Side-chain swaps in a minibinder against CheW

The target is the chemotaxis protein CheW from Brevibacillus.

Target sequence: MELNQDQLGLNQSQSDVEALSYILFTMGNETFGFPLENVLEIVKPMPITKVPKSPEYVEGVINLRGNILAILQIRKMFGLPSIQLTEDSRFIVLKIDGFEAGIVVDGVSEVAKIAPSSIKAAPPVVAGLDGSNLAGIAQEGERLLLMLNLPTIFAQWIQPVASEA

Starting binder sequence: NHYSFLYDLQKVLNKISAKLQAYKELLEAAGVEGEEAEEMLEEFYEEILEEEFEKMQEDLENQ

Predicted structure:
């Protein structure tokens, strides 16, 4: 018996239903989330170097132990105003489709396990915000969770190219 | 026509990261470690960041 048969099989089935983990964080007065599997790390704010002539959503770049990353203000696509960083602010370093970047969030709340069946389709407008970049919504007690669609969000900013220049 | 700013920036950042890694390996081979190595890496980073961003600005102005 090469595996612990009684736990491996059952755990995988329950994990697929109940172990989908999401990082939850705040921007403005709302709580957002996306799959924990996309998170590489979460760091406190550190000095950001501005990129000349960058779009408004590019906060700048950081040097994270030799890994140079763009830091992005995704709050703008939800109509939220830019804010100054505070000691509660965090950079969530993520990876999606081979692209790595950090996003600025107002605070990290927790890692939550959310059943896929409890995530509902996002209507066009949710909590007064444009829902087109949401993968779905979930209700947790009195709190509405806005689940980001990372592929959709990043496709708007990262367009594939057919050839290298 | 299909290059977003962020896509182009990512290529520049990857280039800078690779140069930093190569320099770090040279320092290690030379026996430079600890705080001295960290200071040299930071100075190198600031220099190549300035150079690469200047190149980006020139490329934009020459389009």
């Amino acid at each position: 018996m090469e595996l612990n048969q009684d736990q491996l099989g059952l755990n995988q089935s329950q994990s697929d239903v109940e172990a989908l983990s999401y990082i939850l964080f705040t921007m403005g007065n709302e709580t957002f989330g996306f799959p924990l599997e996309n998170v590489l790390e979460i760091v406190k704010p550190m000095p950001i170097t501005k990129v000349p002539k960058s779009p408004e959503y590019v906060e700048g770049v950081i040097n994270l132990r030799g890994n140079i990353l763009a830091i992005l203000q995704i709050r703008k696509m939800f109509g939220l105003p830019s804010i100054q960083l505070t000691e509660d602010s965090r950079f969530i370093v993520l990876k999606i489709d081979g692209f790595e970047a950090g996003i600025v969030v107002d605070g990290v709340s927790e890692v939550a396990k959310i059943a896929p069946s409890s995530i509902k389709a996002a209507p066009p407008v949710v909590a007064g915000l444009d829902g087109s970049n949401l993968a779905g919504i979930a209700q947790e007690g009195e709190r509405l969770l806005l689940m980001l669609n990372l592929p959709t969000i990043f496709a708007q900013w990262i367009q594939p190219v057919a050839s290298e220049a | 026509n299909h290059y977003s700013f962020l896509y182009d920036l990512q290529k520049v950042l990857n280039k800078i990261s690779a140069k930093l890694q190569a320099y770090k390996e040279l320092l290690e081979a030379a026996g430079v470690e600890g705080e001295e190595a960290e200071e040299m890496l930071e100075e190198f980073y600031e220099e190549i960041l300035e150079e690469e961003f200047e190149k980006m600005q020139e490329d934009l102005e020459n389009q």

All structures here are computed models of the binder with its target, and the outcomes are predictions drawn from them, not measurements.

With the starting binder as the parent, meaning the best design so far, how does p.Tyr7Leu/p.Tyr45Phe fare?

Prediction: It ranks worse. Binder position 7 still touches target Ile158, and position 45 still lies against target Asn63 and Ile68. Both swaps remove a hydroxyl, which may suit partly exposed sites, but the retained contacts do not explain the decline.

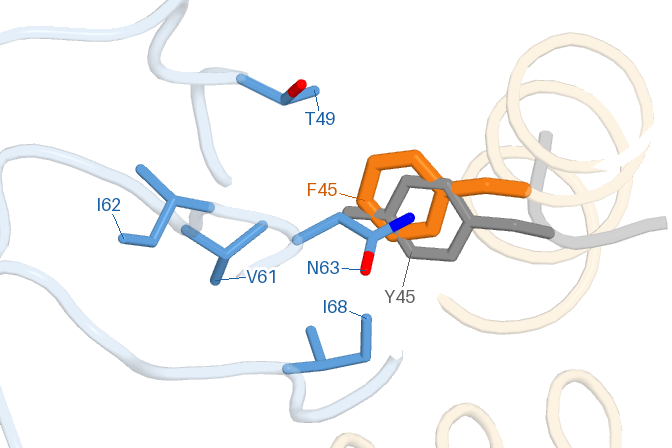
The p.Tyr45Phe swap beside target Asn63 and Ile68, with the old side chain gray, the new one orange and target residues blue. Throughout, dashed lines are the polar contacts of just the one model drawn; the description keeps to bonds found in a majority of the models.

What does p.Leu6Tyr/p.Gln10Trp/p.Ser17Leu, all in the binder's first helix, do?

Prediction: The candidate ranks worse than the parent. Tyr6 brings a hydroxyl into the nonpolar patch around target Leu72 and Trp157 and hydrogen-bonds to the target's Glu100 backbone, while Trp10 keeps the contact with target Phe99. Leu17 cannot make serine's hydrogen bond to the backbone of target Ile68, a loss that may offset the additions.

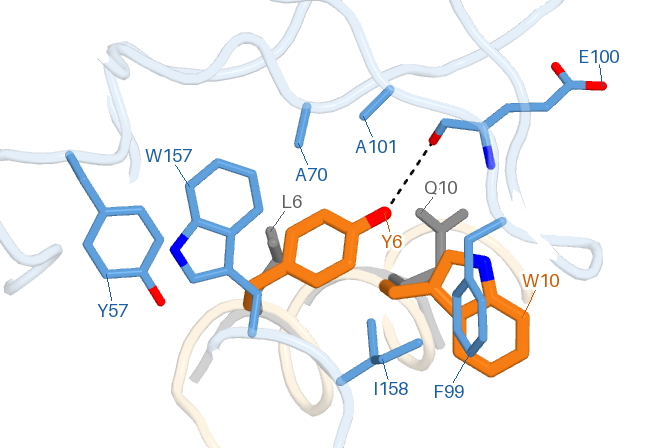
The p.Leu6Tyr/p.Gln10Trp swaps near target Tyr57, Phe99, Glu100 and Trp157.

How do the loop swaps p.Tyr3Leu/p.Glu33Gly compare with the parent?

Prediction: The ranking is about the same, and the parent stays. Binder Tyr3 rests against target Val161, whereas leucine only grazes target Gln156, Trp157 and Gln159. Position 33 has no lasting contact in either form. Neither original side chain appears essential.

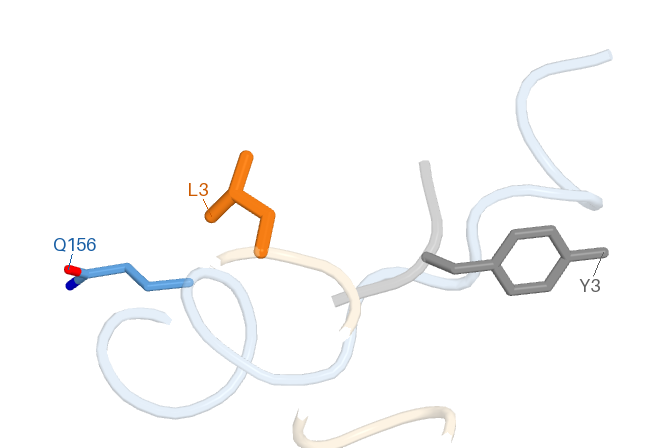
The p.Tyr3Leu swap near target Gln156, with the old binder laid onto the new pose.

What follows from p.Leu9Pro/p.Leu13Met/p.Gln57Val?

Prediction: This candidate ranks far worse and cannot be placed reliably on the target. In the parent, Leu9 meets target Val51, Leu13 covers target strand residues Val61, Ile68, Leu69 and Ala70, and Gln57 touches target Pro52. Proline lacks the backbone hydrogen that a helix needs and may disrupt the first helix, though its effect is not isolated.

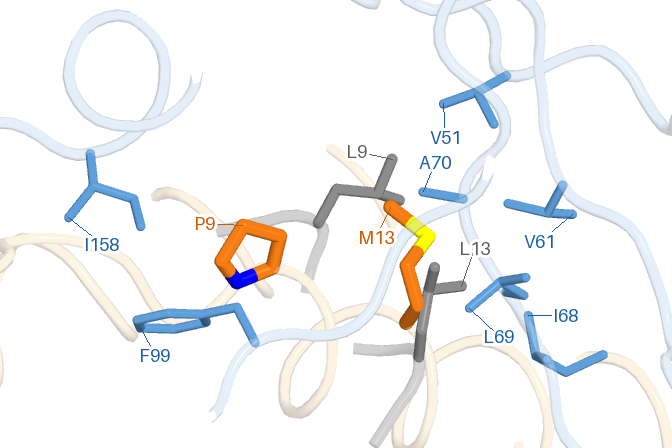
The p.Leu9Pro/p.Leu13Met swaps with target Val51, Val61 and Ile68.

Where does p.Tyr7Phe/p.Tyr45Trp rank?

Prediction: It ranks worse than the parent. Both binder positions stay aromatic and keep their target partners, Ile158 for position 7 and Asn63 and Ile68 for position 45. The contacts offer no clear cause, but aromatic character alone seems insufficient to replace this pair of tyrosines.

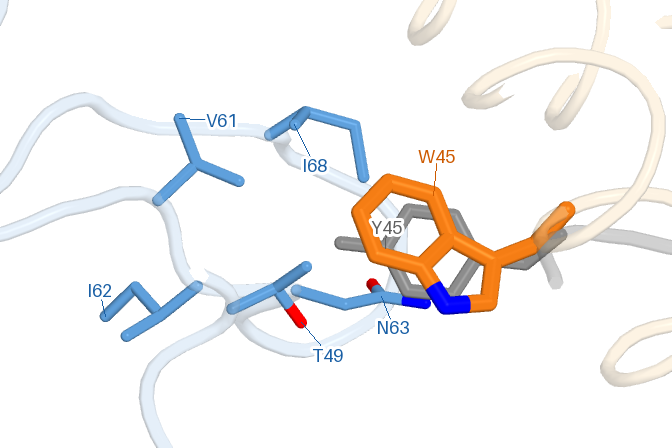
The p.Tyr45Trp swap beside target Asn63 and Ile68.

What is the effect of p.Tyr7Thr/p.Gln10Asn/p.Leu26Glu?

Prediction: The candidate ranks better and becomes the parent, carrying all three swaps forward. Where binder Tyr7 leans on target Ile158, threonine hydrogen-bonds to that residue's backbone. The shorter Asn10 still reaches target Phe99, and position 26 has no stable target contact before or after. The new bond may anchor the first helix, and glutamate may suit an exposed site, but their contributions cannot be separated.

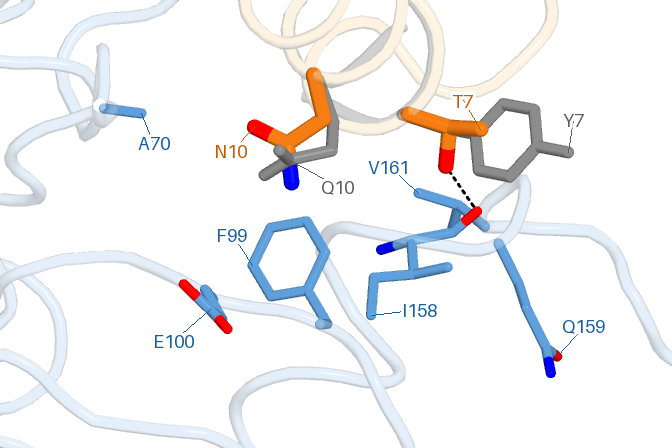
The p.Tyr7Thr/p.Gln10Asn swaps near target Phe99 and Ile158.

How does this parent respond to p.Ser4Asp/p.Phe5Ile/p.Thr7Asn?

Prediction: The result ranks far worse. Binder Phe5 spreads across target Val51, Ser54, Pro55 and Val58, whereas isoleucine merely brushes target Tyr57. Asp4 loses serine's contact with target Gln159, Asn7 loses the bond to target Ile158, and binder Phe53 leaves target Pro52. Several neighboring anchors seem to give way together.

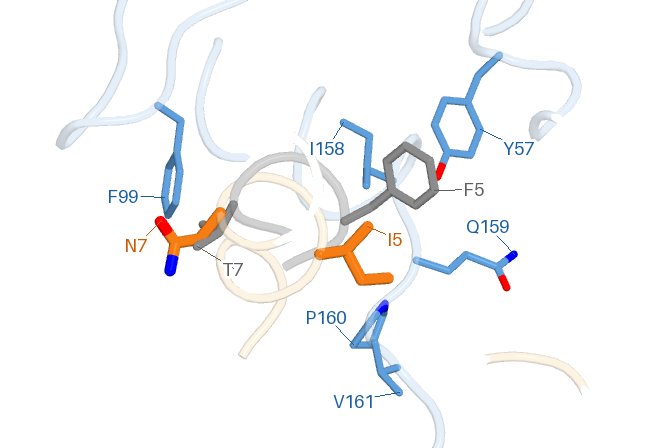
The p.Phe5Ile/p.Thr7Asn swaps near target Tyr57 and Ile158, with the old binder laid onto the new pose.

What happens with p.Leu6Phe/p.Gln57Asn?

Prediction: It ranks roughly level with the parent and is not kept. Phe6 retains leucine's target partners Tyr57, Leu72, Phe99 and Trp157 and adds Ala101 and Ile158. In the second helix, binder Asn57 trades contact with target Pro52 for a hydrogen bond to target Lys53. The extra contacts bring no evident net benefit.

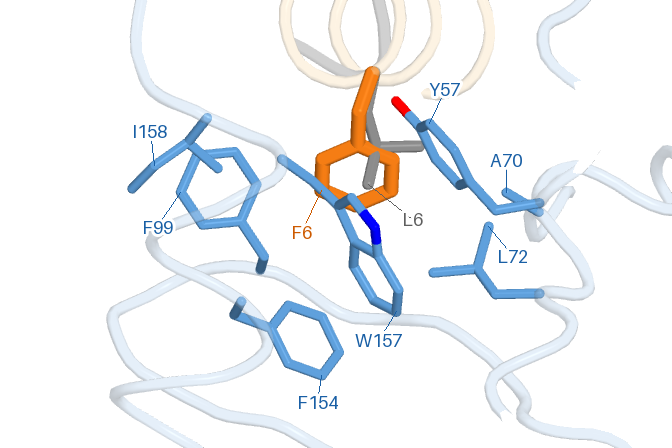
The p.Leu6Phe swap among target Tyr57, Leu72, Phe99 and Trp157.

How does p.Leu9Trp/p.Phe53Trp, with one swap in each helix, fare?

Prediction: It ranks far worse, and no dependable model of the complex emerges. In the parent, both binder residues touch target Val51, and Phe53 also meets target Pro52 and Val61. Two bulky indole rings converging there probably overcrowd the site.

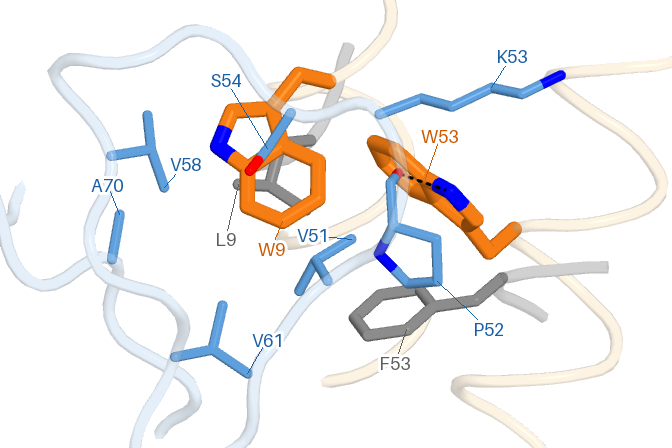
The p.Leu9Trp/p.Phe53Trp swaps with target Val51, Pro52 and Val61.

What comes of p.Phe5Trp/p.Ile16Tyr/p.Met56Ala?

Prediction: The ranking is far worse. Trp5 keeps phenylalanine's target partners, but Tyr16 only skims target Ile68, which isoleucine sits against. Ala56 replaces methionine's faint contact with target Val51 with a backbone hydrogen bond to target Lys53. Despite some gains elsewhere, binder Leu9 loses target Val51 and binder Phe53 loses target Val61, suggesting that the central hydrophobic fit is disturbed.

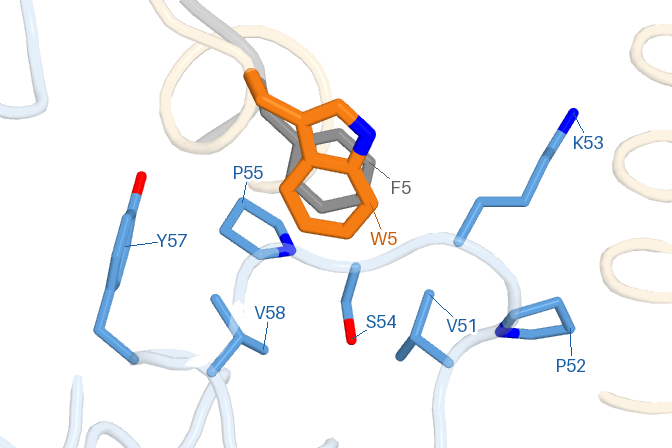
The p.Phe5Trp swap beside target Val51, Ser54, Pro55 and Val58.

Where does p.Leu9Ala/p.Tyr45Ile/p.Gln57Phe stand against the parent?

Prediction: It ranks far worse. Binder Ala9 no longer reaches target Val51, and Ile45 keeps target Asn63 but loses Ile68. Binder position 57 shifts from target Pro52 to Lys53, and binder Phe53 also loses Pro52. The smaller side chains at 9 and 45 plausibly leave nonpolar target surface uncovered.

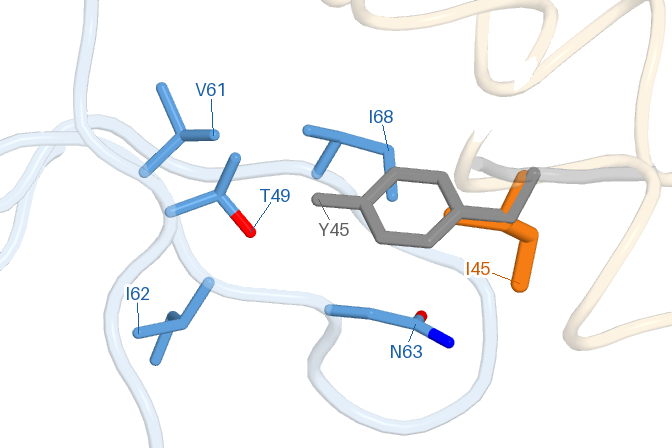
The p.Tyr45Ile swap near target Asn63 and Ile68.

What does p.Leu6Phe/p.Asp8Met do to the ranking?

Prediction: The candidate ranks better, and both swaps pass into the new parent. Phe6 keeps leucine's partners and extends to target Phe154 and Ile158. Neither aspartate nor methionine at position 8 holds a target contact. Binder Asn1 now meets target Pro160, and binder His2 forms a backbone-to-backbone hydrogen bond with target Val161 and touches Ser163, although binder Leu49 loses target Val61.

The ring may fill the hydrophobic patch more fully, but Phe6 gives no gain in its earlier pairing with Asn57. Methionine favors helices more than aspartate does, so it may contribute indirectly.

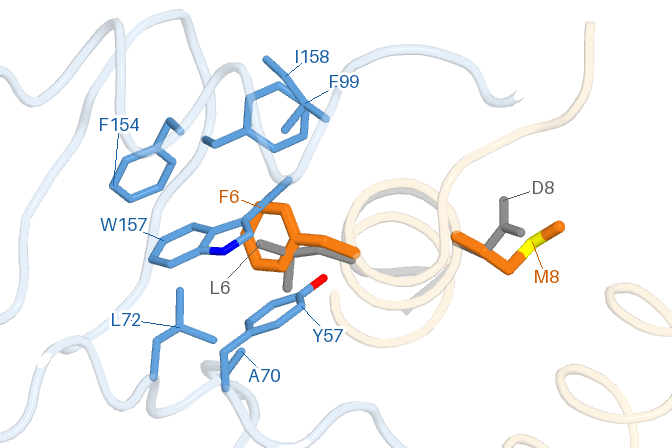
The p.Leu6Phe/p.Asp8Met swaps with target Leu72, Phe99, Phe154 and Trp157.

How does p.Leu13Met/p.Leu49Phe compare with this parent?

Prediction: It ranks far worse. Met13 touches the same target strand residues as leucine, and binder Phe49 reaches beyond target Thr49 to Val51 and Val61. However, binder Asn1 and His2 lose their hold on the target's tail at Pro160, Val161 and Ser163. Added bulk may shift the binder, gaining local contacts at the expense of distant ones.

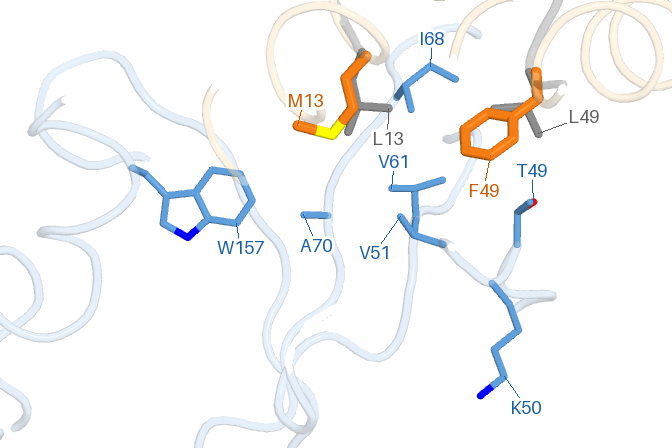
The p.Leu13Met/p.Leu49Phe swaps near target Thr49, Val51, Val61 and Ile68.

What is the outcome of p.Asn1Gln/p.Ala37Leu?

Prediction: The ranking is essentially unchanged, so the parent remains. Gln1 gives up the contact with target Pro160, position 37 stays off the interface, and binder Leu49 regains target Val61. The first residue's contact therefore looks dispensable.

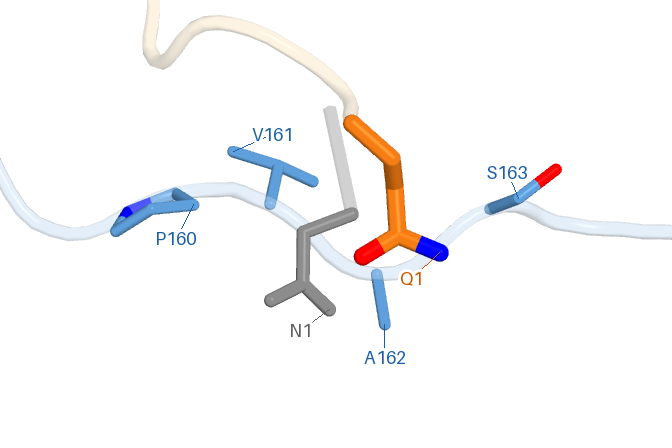
The p.Asn1Gln swap near target Pro160 and Val161.

How does p.Leu13Ala/p.Gln57Asn turn out?

Prediction: It ranks about even with the parent and is not adopted. Ala13 keeps only target Ile68 among leucine's partners. Binder Asn57 stays against target Lys53 and hydrogen-bonds to the Pro52 backbone. Binder Leu9 gains target Ala70, and Asn10 bonds to the backbone of target Glu100. These additions may compensate for the smaller side chain at 13.

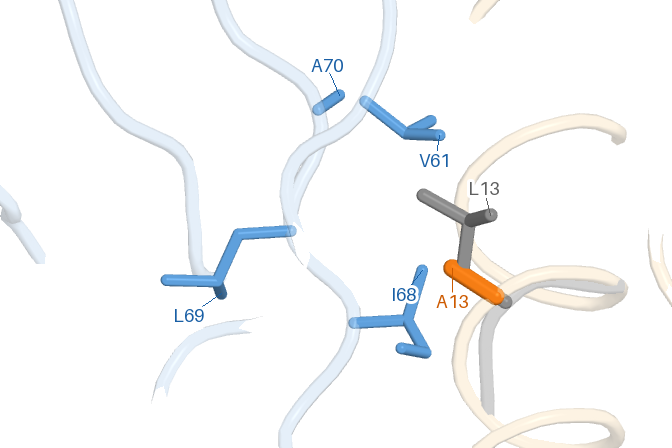
The p.Leu13Ala swap beside target Val61, Ile68, Leu69 and Ala70.

What results from p.Asn1Leu/p.Leu9Arg/p.Phe53Tyr?

Prediction: The candidate ranks far worse, and its position on the target is too uncertain to assign contacts. In the parent, Asn1 touches target Pro160, while Leu9 and Phe53 share target Val51. Bringing a charge and a hydroxyl to that nonpolar spot is probably costly, since both must shed water to be buried.

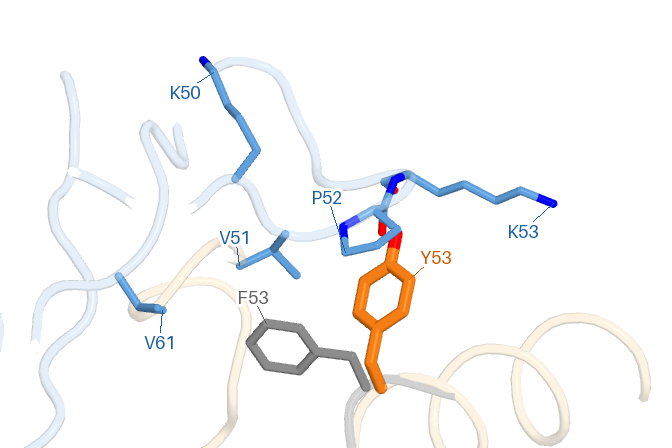
The p.Phe53Tyr swap near target Val51, Pro52 and Val61, with the candidate laid onto the parent's pose.

Where does p.Phe6Arg/p.Thr7Trp/p.Phe53Tyr rank?

Prediction: It ranks far worse than the parent. Arg6 hydrogen-bonds to target Tyr57 but abandons target Leu72, Phe99, Phe154 and Ile158. Trp7 lies along target Ile158 to Pro160 and makes a backbone bond with target Gln156, losing threonine's bond to Ile158. Binder Tyr53 bonds to the target's Pro52 backbone but leaves Val61, and binder Asn1 and His2 release the tail. The new hydrogen bonds apparently cannot repay these losses.

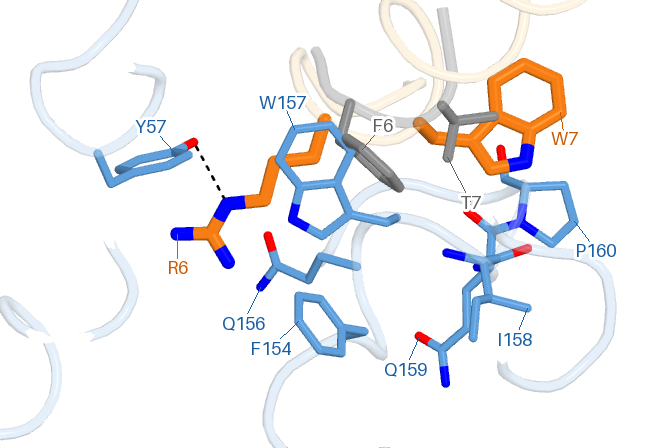
The p.Phe6Arg/p.Thr7Trp swaps near target Tyr57, Gln156, Trp157 and Ile158.

The best design overall carries p.Leu6Phe/p.Tyr7Thr/p.Asp8Met/p.Gln10Asn/p.Leu26Glu. It ranks far better than the starting binder, and its interface is predicted with confidence.

Final binder sequence: NHYSFFTMLNKVLNKISAKLQAYKEELEAAGVEGEEAEEMLEEFYEEILEEEFEKMQEDLENQ

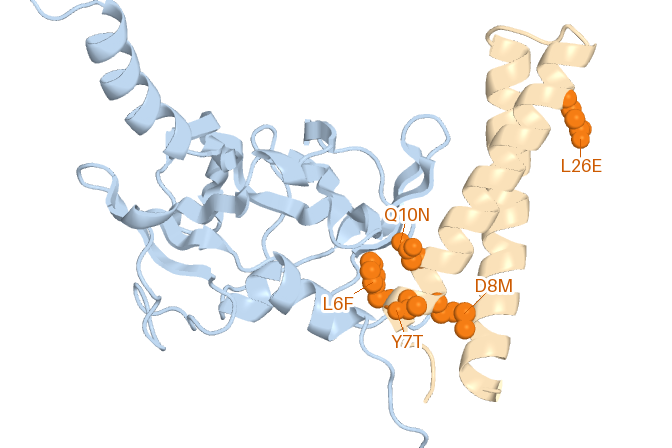
The final complex, with the target pale blue, the binder pale orange and side chains that differ from the start as orange spheres.

The predictions favor a binder that covers CheW's nonpolar surface with hydrophobic side chains of fitting size. Binder Phe5 lies against target Ser54, Pro55 and Val58, and Phe6 fills the patch around target Leu72, Phe99, Phe154 and Trp157. Binder Leu9 and Phe53 share target Val51, while binder Leu13, Ile16, Leu20 and Tyr45 gather around target Ile68. Alanine is tolerated at 13, at least alongside binder Asn57. Around this core, the favored design uses small hydroxyl side chains to bond with target backbone: Ser4 to Trp157, Thr7 to Ile158 and Ser17 to Ile68. The backbone of binder His2 holds the target's tail at Val161.

The predictions argue against charge at binder positions 6 and 9, proline in the first helix, extra bulk near target Val51 and replacement of binder Tyr45. Every candidate that alters binder Phe5, Leu9 or Phe53 ranks far worse, although always alongside other swaps, so the safest choice is to keep those three side chains.